# Shaping a minibinder against an Aristolochia Bet v I/Major latex protein domain

How can a small helical protein cover a surface where hydrophobic side chains lie among charged and polar ones? Burying nonpolar atoms is generally favorable, but polar groups that lose their water need new partners. This is the problem posed by our site on a Bet v I/Major latex protein domain-containing protein from Aristolochia.

Target sequence: MHGRVWTEFEVQQPASKVWEIYGTLKLATLILQKLPQYAEKIEFDGDGGVGTVLTVTFSNGTRGFGTLKESFVVIDDEKRVKVAEVSEGGFLDQGITSYRTTLEIAEKEGGSSIIRSSIDFEVDDENASKTPAITTAGLTLIAKMVAEHLAERDGEKKGPVDA

Starting binder, 87 residues: MVSEATAFRYAMLYVLELLKEYINMTPEQREVFENYFKGYKFAFPEVDEFFNYALELLRNATEEEREKVLKELEKLAEKLIKEAEKQ

Co-folded model of the target and the binder:
Amino acid sequence: MHGRVWTEFEVQQPASKVWEIYGTLKLATLILQKLPQYAEKIEFDGDGGVGTVLTVTFSNGTRGFGTLKESFVVIDDEKRVKVAEVSEGGFLDQGITSYRTTLEIAEKEGGSSIIRSSIDFEVDDENASKTPAITTAGLTLIAKMVAEHLAERDGEKKGPVDA
Amino acid sequence: MVSEATAFRYAMLYVLELLKEYINMTPEQREVFENYFKGYKFAFPEVDEFFNYALELLRNATEEEREKVLKELEKLAEKLIKEAEKQ
């Protein structure tokens, strides 16, 4: 069975500024800085381009993921699209046979942007009713964190920003 | 590193996003979700308690009630976040 879930998050920032974070290893660095209670360690092999492999160790060590590996299979700077595929661990340990995340930063009229996040996954039909619910909640949390970070950078030049 | 209050806030925001997705799930999907998160830890006992309380309310609500219940839970979460920030 093939499944897809998706979400969008509007950011009051130009797409280029959002992509500077999402399209590079800065996103991983920011997650470690701002969300240490979720990601204890992120190791990377590569420079942030296609073929870069991240090894993510989740902080709680409780039920959930533990450790996973994902690789960047698409980095398109012109379309501002990144695709990451889990190669080891995470949901692959829990009956999911394929798990890919697509992140796209689209321009919106008025100089803001939209973070489009989707997950494409596969699961054998016999396991479909037993597999974990796949959500985009973590991706939305990361988007909110990035938006706040960028707003704080602007706030060094002006007043407080939305949470 | 972030403050404990900021970390608590992000934990609560994550839970709220999970709950938003939960109310749009089918009954079968909600059962899978509940089993997956049974015993799950969100870094703070207060967030764990909030999540379990919220799931119980939403599970017992009708389809028509769930949006209203979620909005009340969002208000409670805002109060808890503000209380943590005062420390």

All structures and binding outcomes here are computed predictions, not measurements. Each mutant is compared with the parent, the best design so far. Residues belong to the binder unless labelled as the target's.

## The two ends of helix 1

The first mutant changes E to F at position 21 and V to T at position 32. E21, in helix 1, lies against target T135 and T136 and hydrogen-bonds to target T136 and A137. V32, in helix 2, touches target P132. The pair is predicted to be tolerated, with no clear gain, so the parent stays. Both new residues keep the packing, but F21 makes no hydrogen bonds, suggesting that those bonds are dispensable or that their loss is offset.

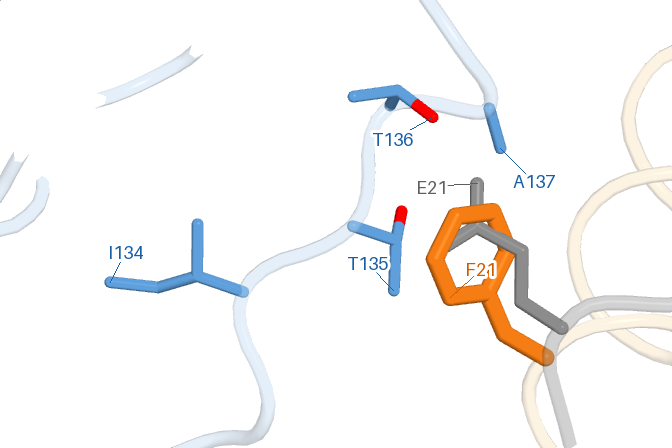
E to F at position 21 beside target T135, T136 and A137, with the old side chain gray, the new one orange and target residues blue. In every panel, a dashed line is a polar contact in that particular model; the text counts only contacts that most of the models share.

Next come V to T at position 2 and A to S at position 43, both in loops. V2 rests on target K34 and P36, and A43 on target Q37. The modelled interaction gets weaker. S43 keeps its partner, whereas T2 has no lasting contact. Replacing a valine methyl with a hydroxyl may spoil a small nonpolar patch, though neither mutation is tested alone.

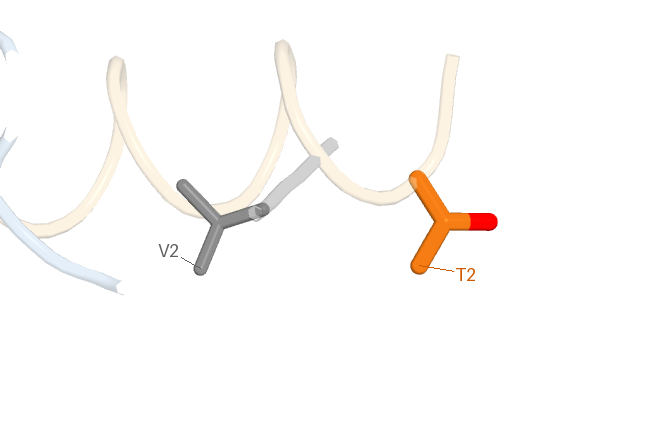
V to T at position 2, with the parent superimposed on the new pose.

Now consider M to Q at position 1 with E to V at position 21. M1 only grazes target Q33, while E21 makes its hydrogen bonds to target T136 and A137. The predicted effect is positive, and both mutations enter the parent. Q1 remains at the fringe, V21 touches target T135, and Y40 gains target T62, although V32 and K38 lose contacts. Valine may avoid the cost of partly burying a charge, but phenylalanine also removes that charge without a net gain, so size or the accompanying mutations could matter.

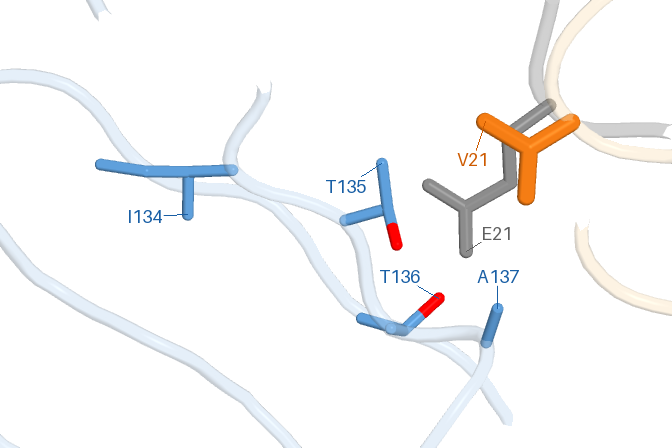
E to V at position 21, near target I134, T135, T136 and A137.

## The face of helix 1 and its flanking loops

Two helix 1 alanines change together: A to F at position 7 and A to V at position 11. A7 has a backbone hydrogen bond with target Q37, which A11 just brushes. This combination is predicted to be damaging. Both new side chains contact target Q37, and F7 also reaches target P36, but the hydrogen bond disappears and V2 and Y36 each lose a contact. The added bulk may shift the helix.

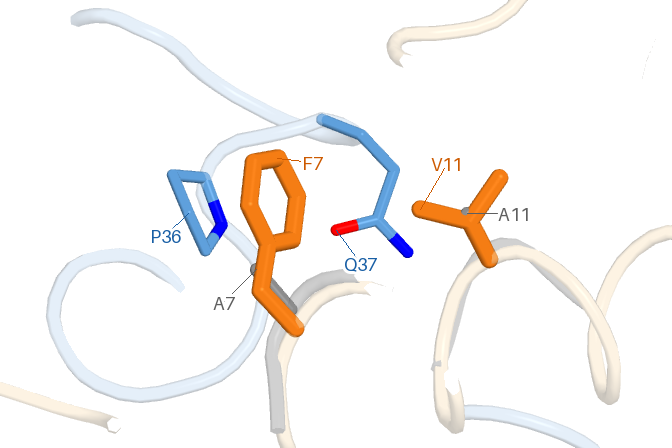
A to F at position 7 and A to V at position 11, beside target P36 and Q37.

Another mutant combines Y to I at position 10 with M to F at position 25. Y10 nestles among target L35, L141, M145 and E148 and hydrogen-bonds to that glutamate; loop residue M25 skims target T135. The modelled interaction gets much weaker, and the binder cannot be placed reliably. Isoleucine lacks tyrosine's reach and hydroxyl, a plausible cause, although F25 may contribute.

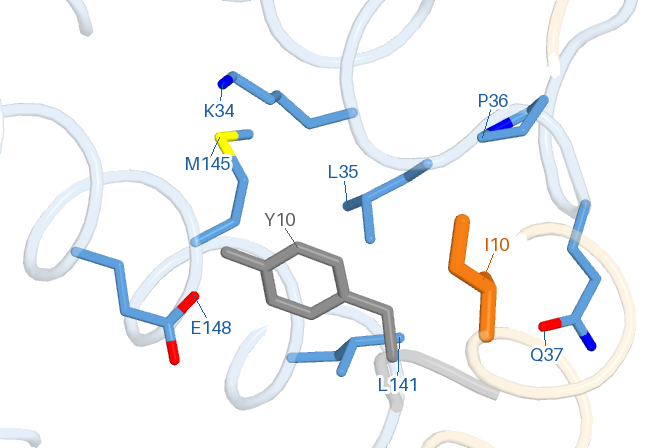
Y to I at position 10, among target L35, L141, M145 and E148.

At the N-terminus, take Q to N at position 1 and V to Q at position 2. Q1 lightly touches target Q33, and V2 leans on target K34 and P36. The predicted effect is negative. Neither replacement holds a contact, and new packing by V32 and A43 does not make up the difference. As with threonine, a polar residue at position 2 may prefer water to the target's proline ring and lysine stem.

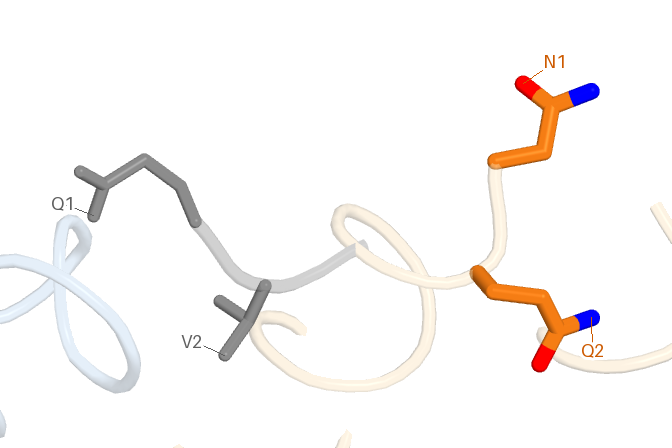
Q to N at position 1 and V to Q at position 2, with the parent overlaid on the new pose.

The next pair is L to I at position 18 and M to A at position 25. L18, in helix 1, covers target A137, while M25 hardly reaches target T135. Here the modelled interaction gets weaker. I18 retains only a glancing contact and A25 none, though other contacts appear elsewhere. Isoleucine branches nearer the backbone than leucine, which may suit both the helix and this contact less well.

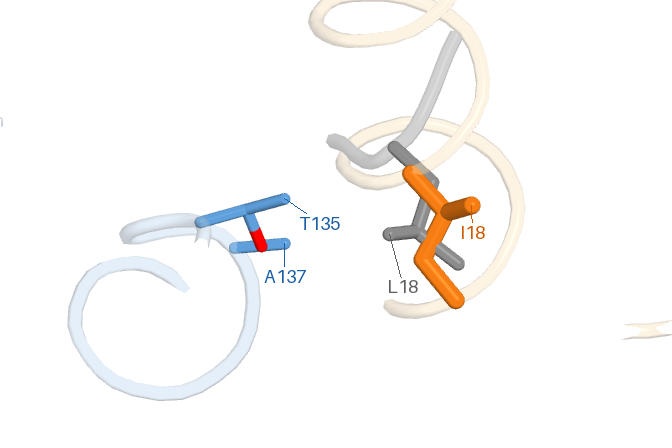
L to I at position 18, near target T135 and A137.

## The tyrosines and their neighbors

Consider Y to M at position 14 with Y to T at position 40. Y14 lies across target A137, G138 and L141. Loop residue Y40 contacts target T62 and R63 and hydrogen-bonds to their backbone. The mutations are predicted to be damaging. M14 keeps the same partners, whereas T40 retains only packing with target T62. Threonine's short reach is a likely reason, but methionine may also cover its patch less well than a flat ring.

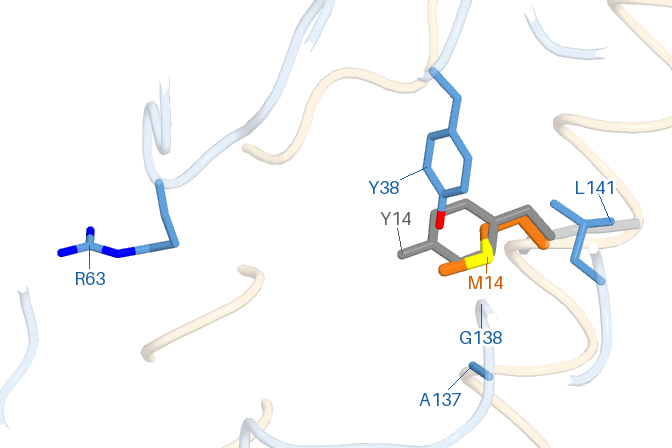
Y to M at position 14, with target Y38, A137, G138 and L141.

Y to L at position 10 is paired with F to K at position 42. Y10 links the target's hydrophobic patch to target E148, and loop residue F42 grazes target G61. The predicted effect is strongly negative. L10 reaches only target L35, and K42 finds no steady partner. Hydrophobicity alone seems insufficient at position 10, since leucine leaves most of the tyrosine's contacts unmade.

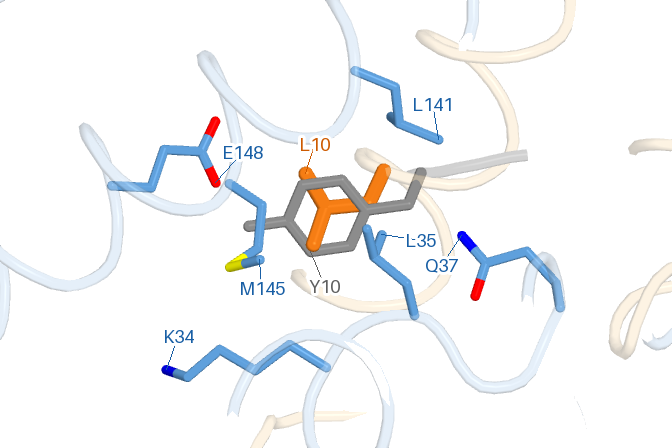
Y to L at position 10, beside target L35, L141, M145 and E148.

What about Y to H at position 10 with F to E at position 33? Y10 has its ring packing and its bond to target E148; F33, in helix 2, brushes target A133. The modelled interaction becomes far weaker, with no dependable binding geometry. Histidine is aromatic and can donate a hydrogen bond, but may be too short and polar here. A charge at position 33 could also disturb the binder's own packing.

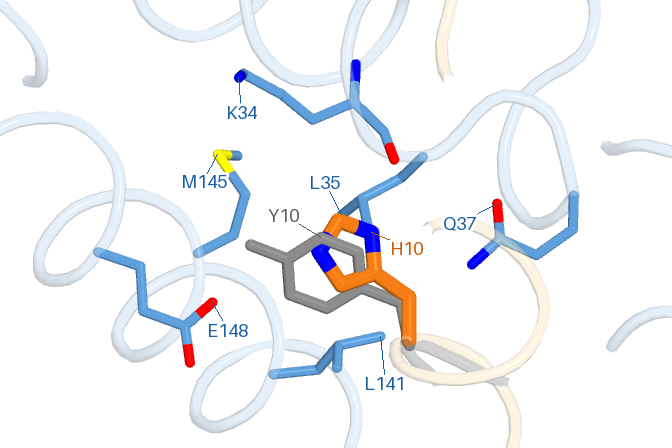
Y to H at position 10, overlaid on the parent's pose near target L35, L141, M145 and E148.

Along helix 1, R to K at position 9 accompanies Y to V at position 14. R9 forms a salt bridge with target E148, and Y14 covers target A137, G138 and L141. This is predicted to be severely damaging, and no trustworthy complex emerges. Lysine keeps the charge but changes its geometry, while valine removes much of the packing surface. Either could be responsible.

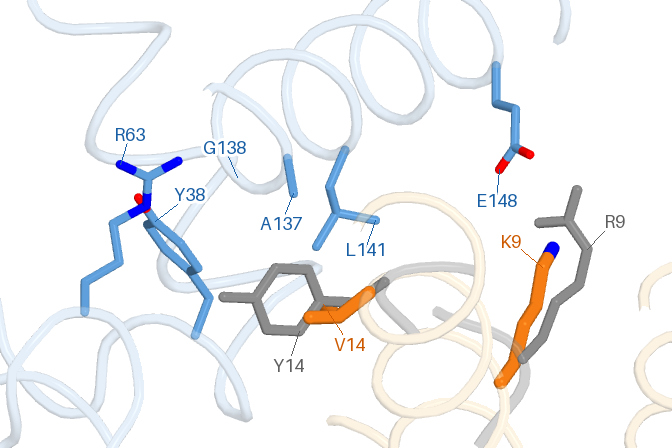
R to K at position 9 and Y to V at position 14, with target A137, G138, L141 and E148.

Now take Y to D at position 10 and E to Y at position 17. Y10 bonds to target E148 from the hydrophobic patch; E17 touches target A137 and T140 and forms a salt bridge with target K144. The predicted effect is sharply negative, leaving the binder's placement uncertain. Aspartate would put a negative charge near target E148, and tyrosine cannot preserve the salt bridge, so both are plausible liabilities.

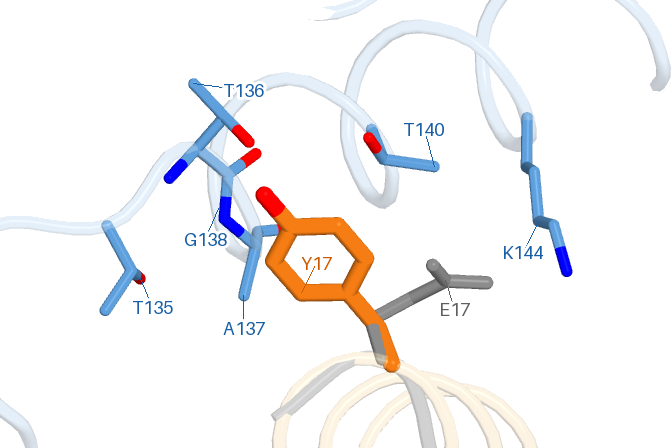
E to Y at position 17, placed on the parent's pose beside target A137, T140 and K144.

## Around the edges of the interface

The next mutant carries Q to M at position 1 and N to K at position 52. Q1 skims target Q33, while N52, in helix 3, has no regular target partner. The modelled interaction gets weaker. Neither new residue holds a contact; V32 gains one and Y40 loses one. These contacts do not explain the result.

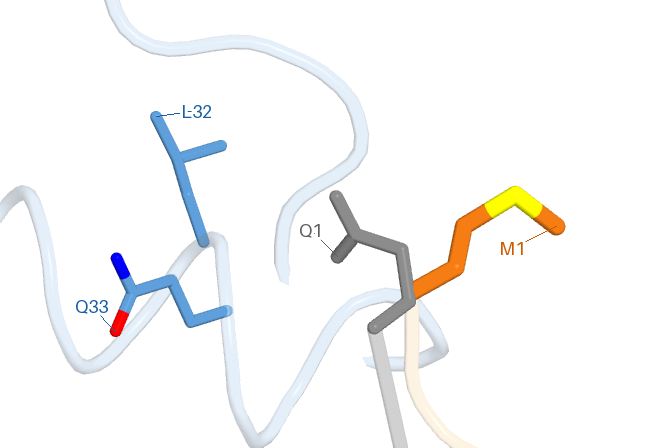
Q to M at position 1, near target L32 and Q33.

A to Q at position 7 comes with E to K at position 31. A7 makes its backbone hydrogen bond with target Q37, and E31, in helix 2, has no stable target contact. The pair is predicted to be advantageous, and this mutant becomes the parent. Q7 keeps the bond while adding packing against target P36 and Q37, and K41 gains a backbone hydrogen bond with target N60. Flexible glutamine may fit where a rigid phenylalanine ring does not. K31 stays off the interface, but its charge reversal could contribute.

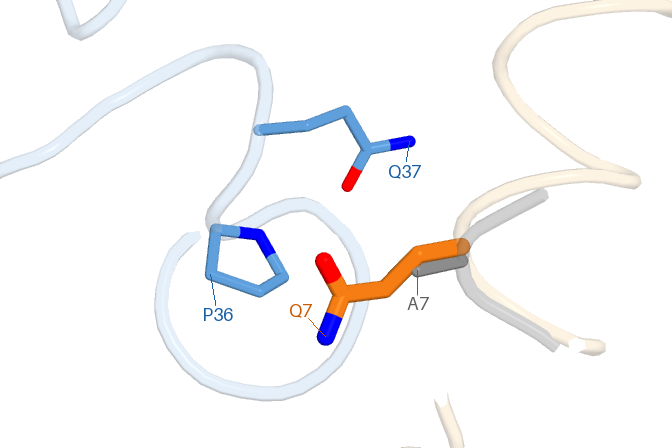
A to Q at position 7, beside target P36 and Q37.

From this parent come E to K at position 17 and L to V at position 18. Both original residues contact target A137, and E17 also touches target T140 and pairs with target K144. The modelled interaction weakens greatly, and no reliable arrangement is found. Lysine probably turns attraction into repulsion, especially with K20 already near target K144, while valine shortens the neighboring side chain.

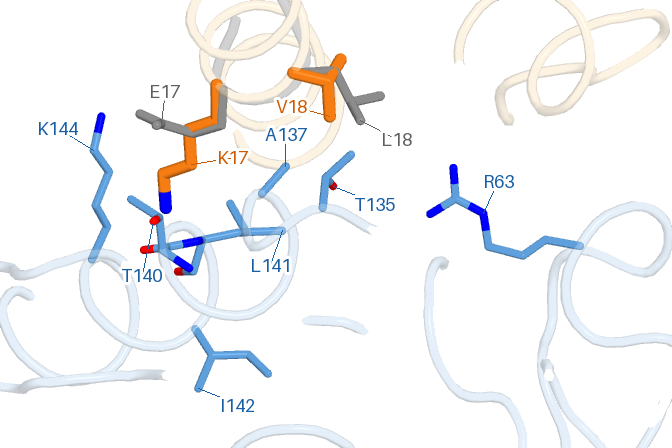
E to K at position 17 and L to V at position 18, superimposed on the parent's pose near target A137, T140 and K144.

Consider A to Q at position 11 with A to K at position 43. A43 rests against target Q37, which A11 only grazes. The predicted effect is negative. Q11 now contacts that glutamine, but K43 does not, and Q7 loses its backbone hydrogen bond. Both mutants that enlarge position 11 lose this bond, which suggests crowding around target Q37.

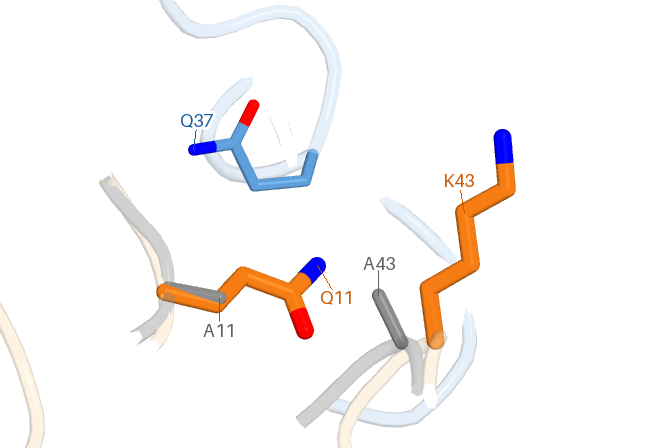
A to Q at position 11 and A to K at position 43, with target Q37.

## The interface as a whole

The best design carries M to Q at position 1, A to Q at position 7, E to V at position 21 and E to K at position 31. Its modelled interaction is far stronger than the starting design's, and its interface is predicted with confidence.

Final sequence: QVSEATQFRYAMLYVLELLKVYINMTPEQRKVFENYFKGYKFAFPEVDEFFNYALELLRNATEEEREKVLKELEKLAEKLIKEAEKQ

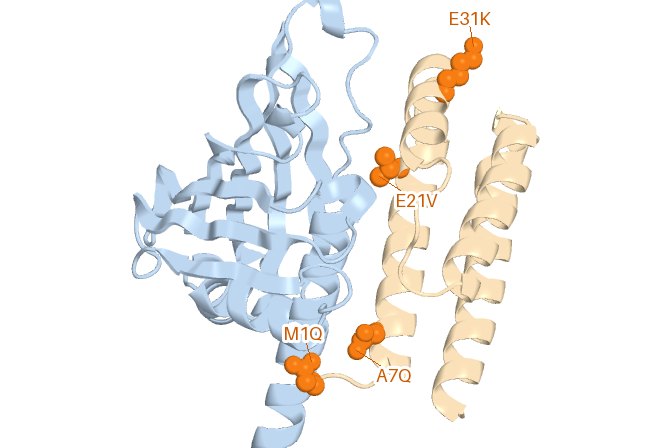
The final complex, with the target pale blue, the binder pale orange and side chains that differ from the start as orange spheres.

The predictions favor an interface carried by helix 1, although paired mutations make each position's role an inference. The best-supported preference is tyrosine at position 10, with its ring against target L35, L141 and M145 and a hydrogen bond to target E148. They also favor a broad ring at position 14, leucine at 18, and complementary charges, with R9 facing target E148 and E17 facing target K144.

Around this center, the favored design has nonpolar valine at position 2, flexible glutamine at 7, a long-reaching tyrosine at 40 and small residues at 11 and 43. Position 21 can do without its hydrogen bonds. The predictions argue against shortening the interface tyrosines, making position 2 polar, crowding target Q37, or replacing the partners of target K144 and E148 with residues of like charge.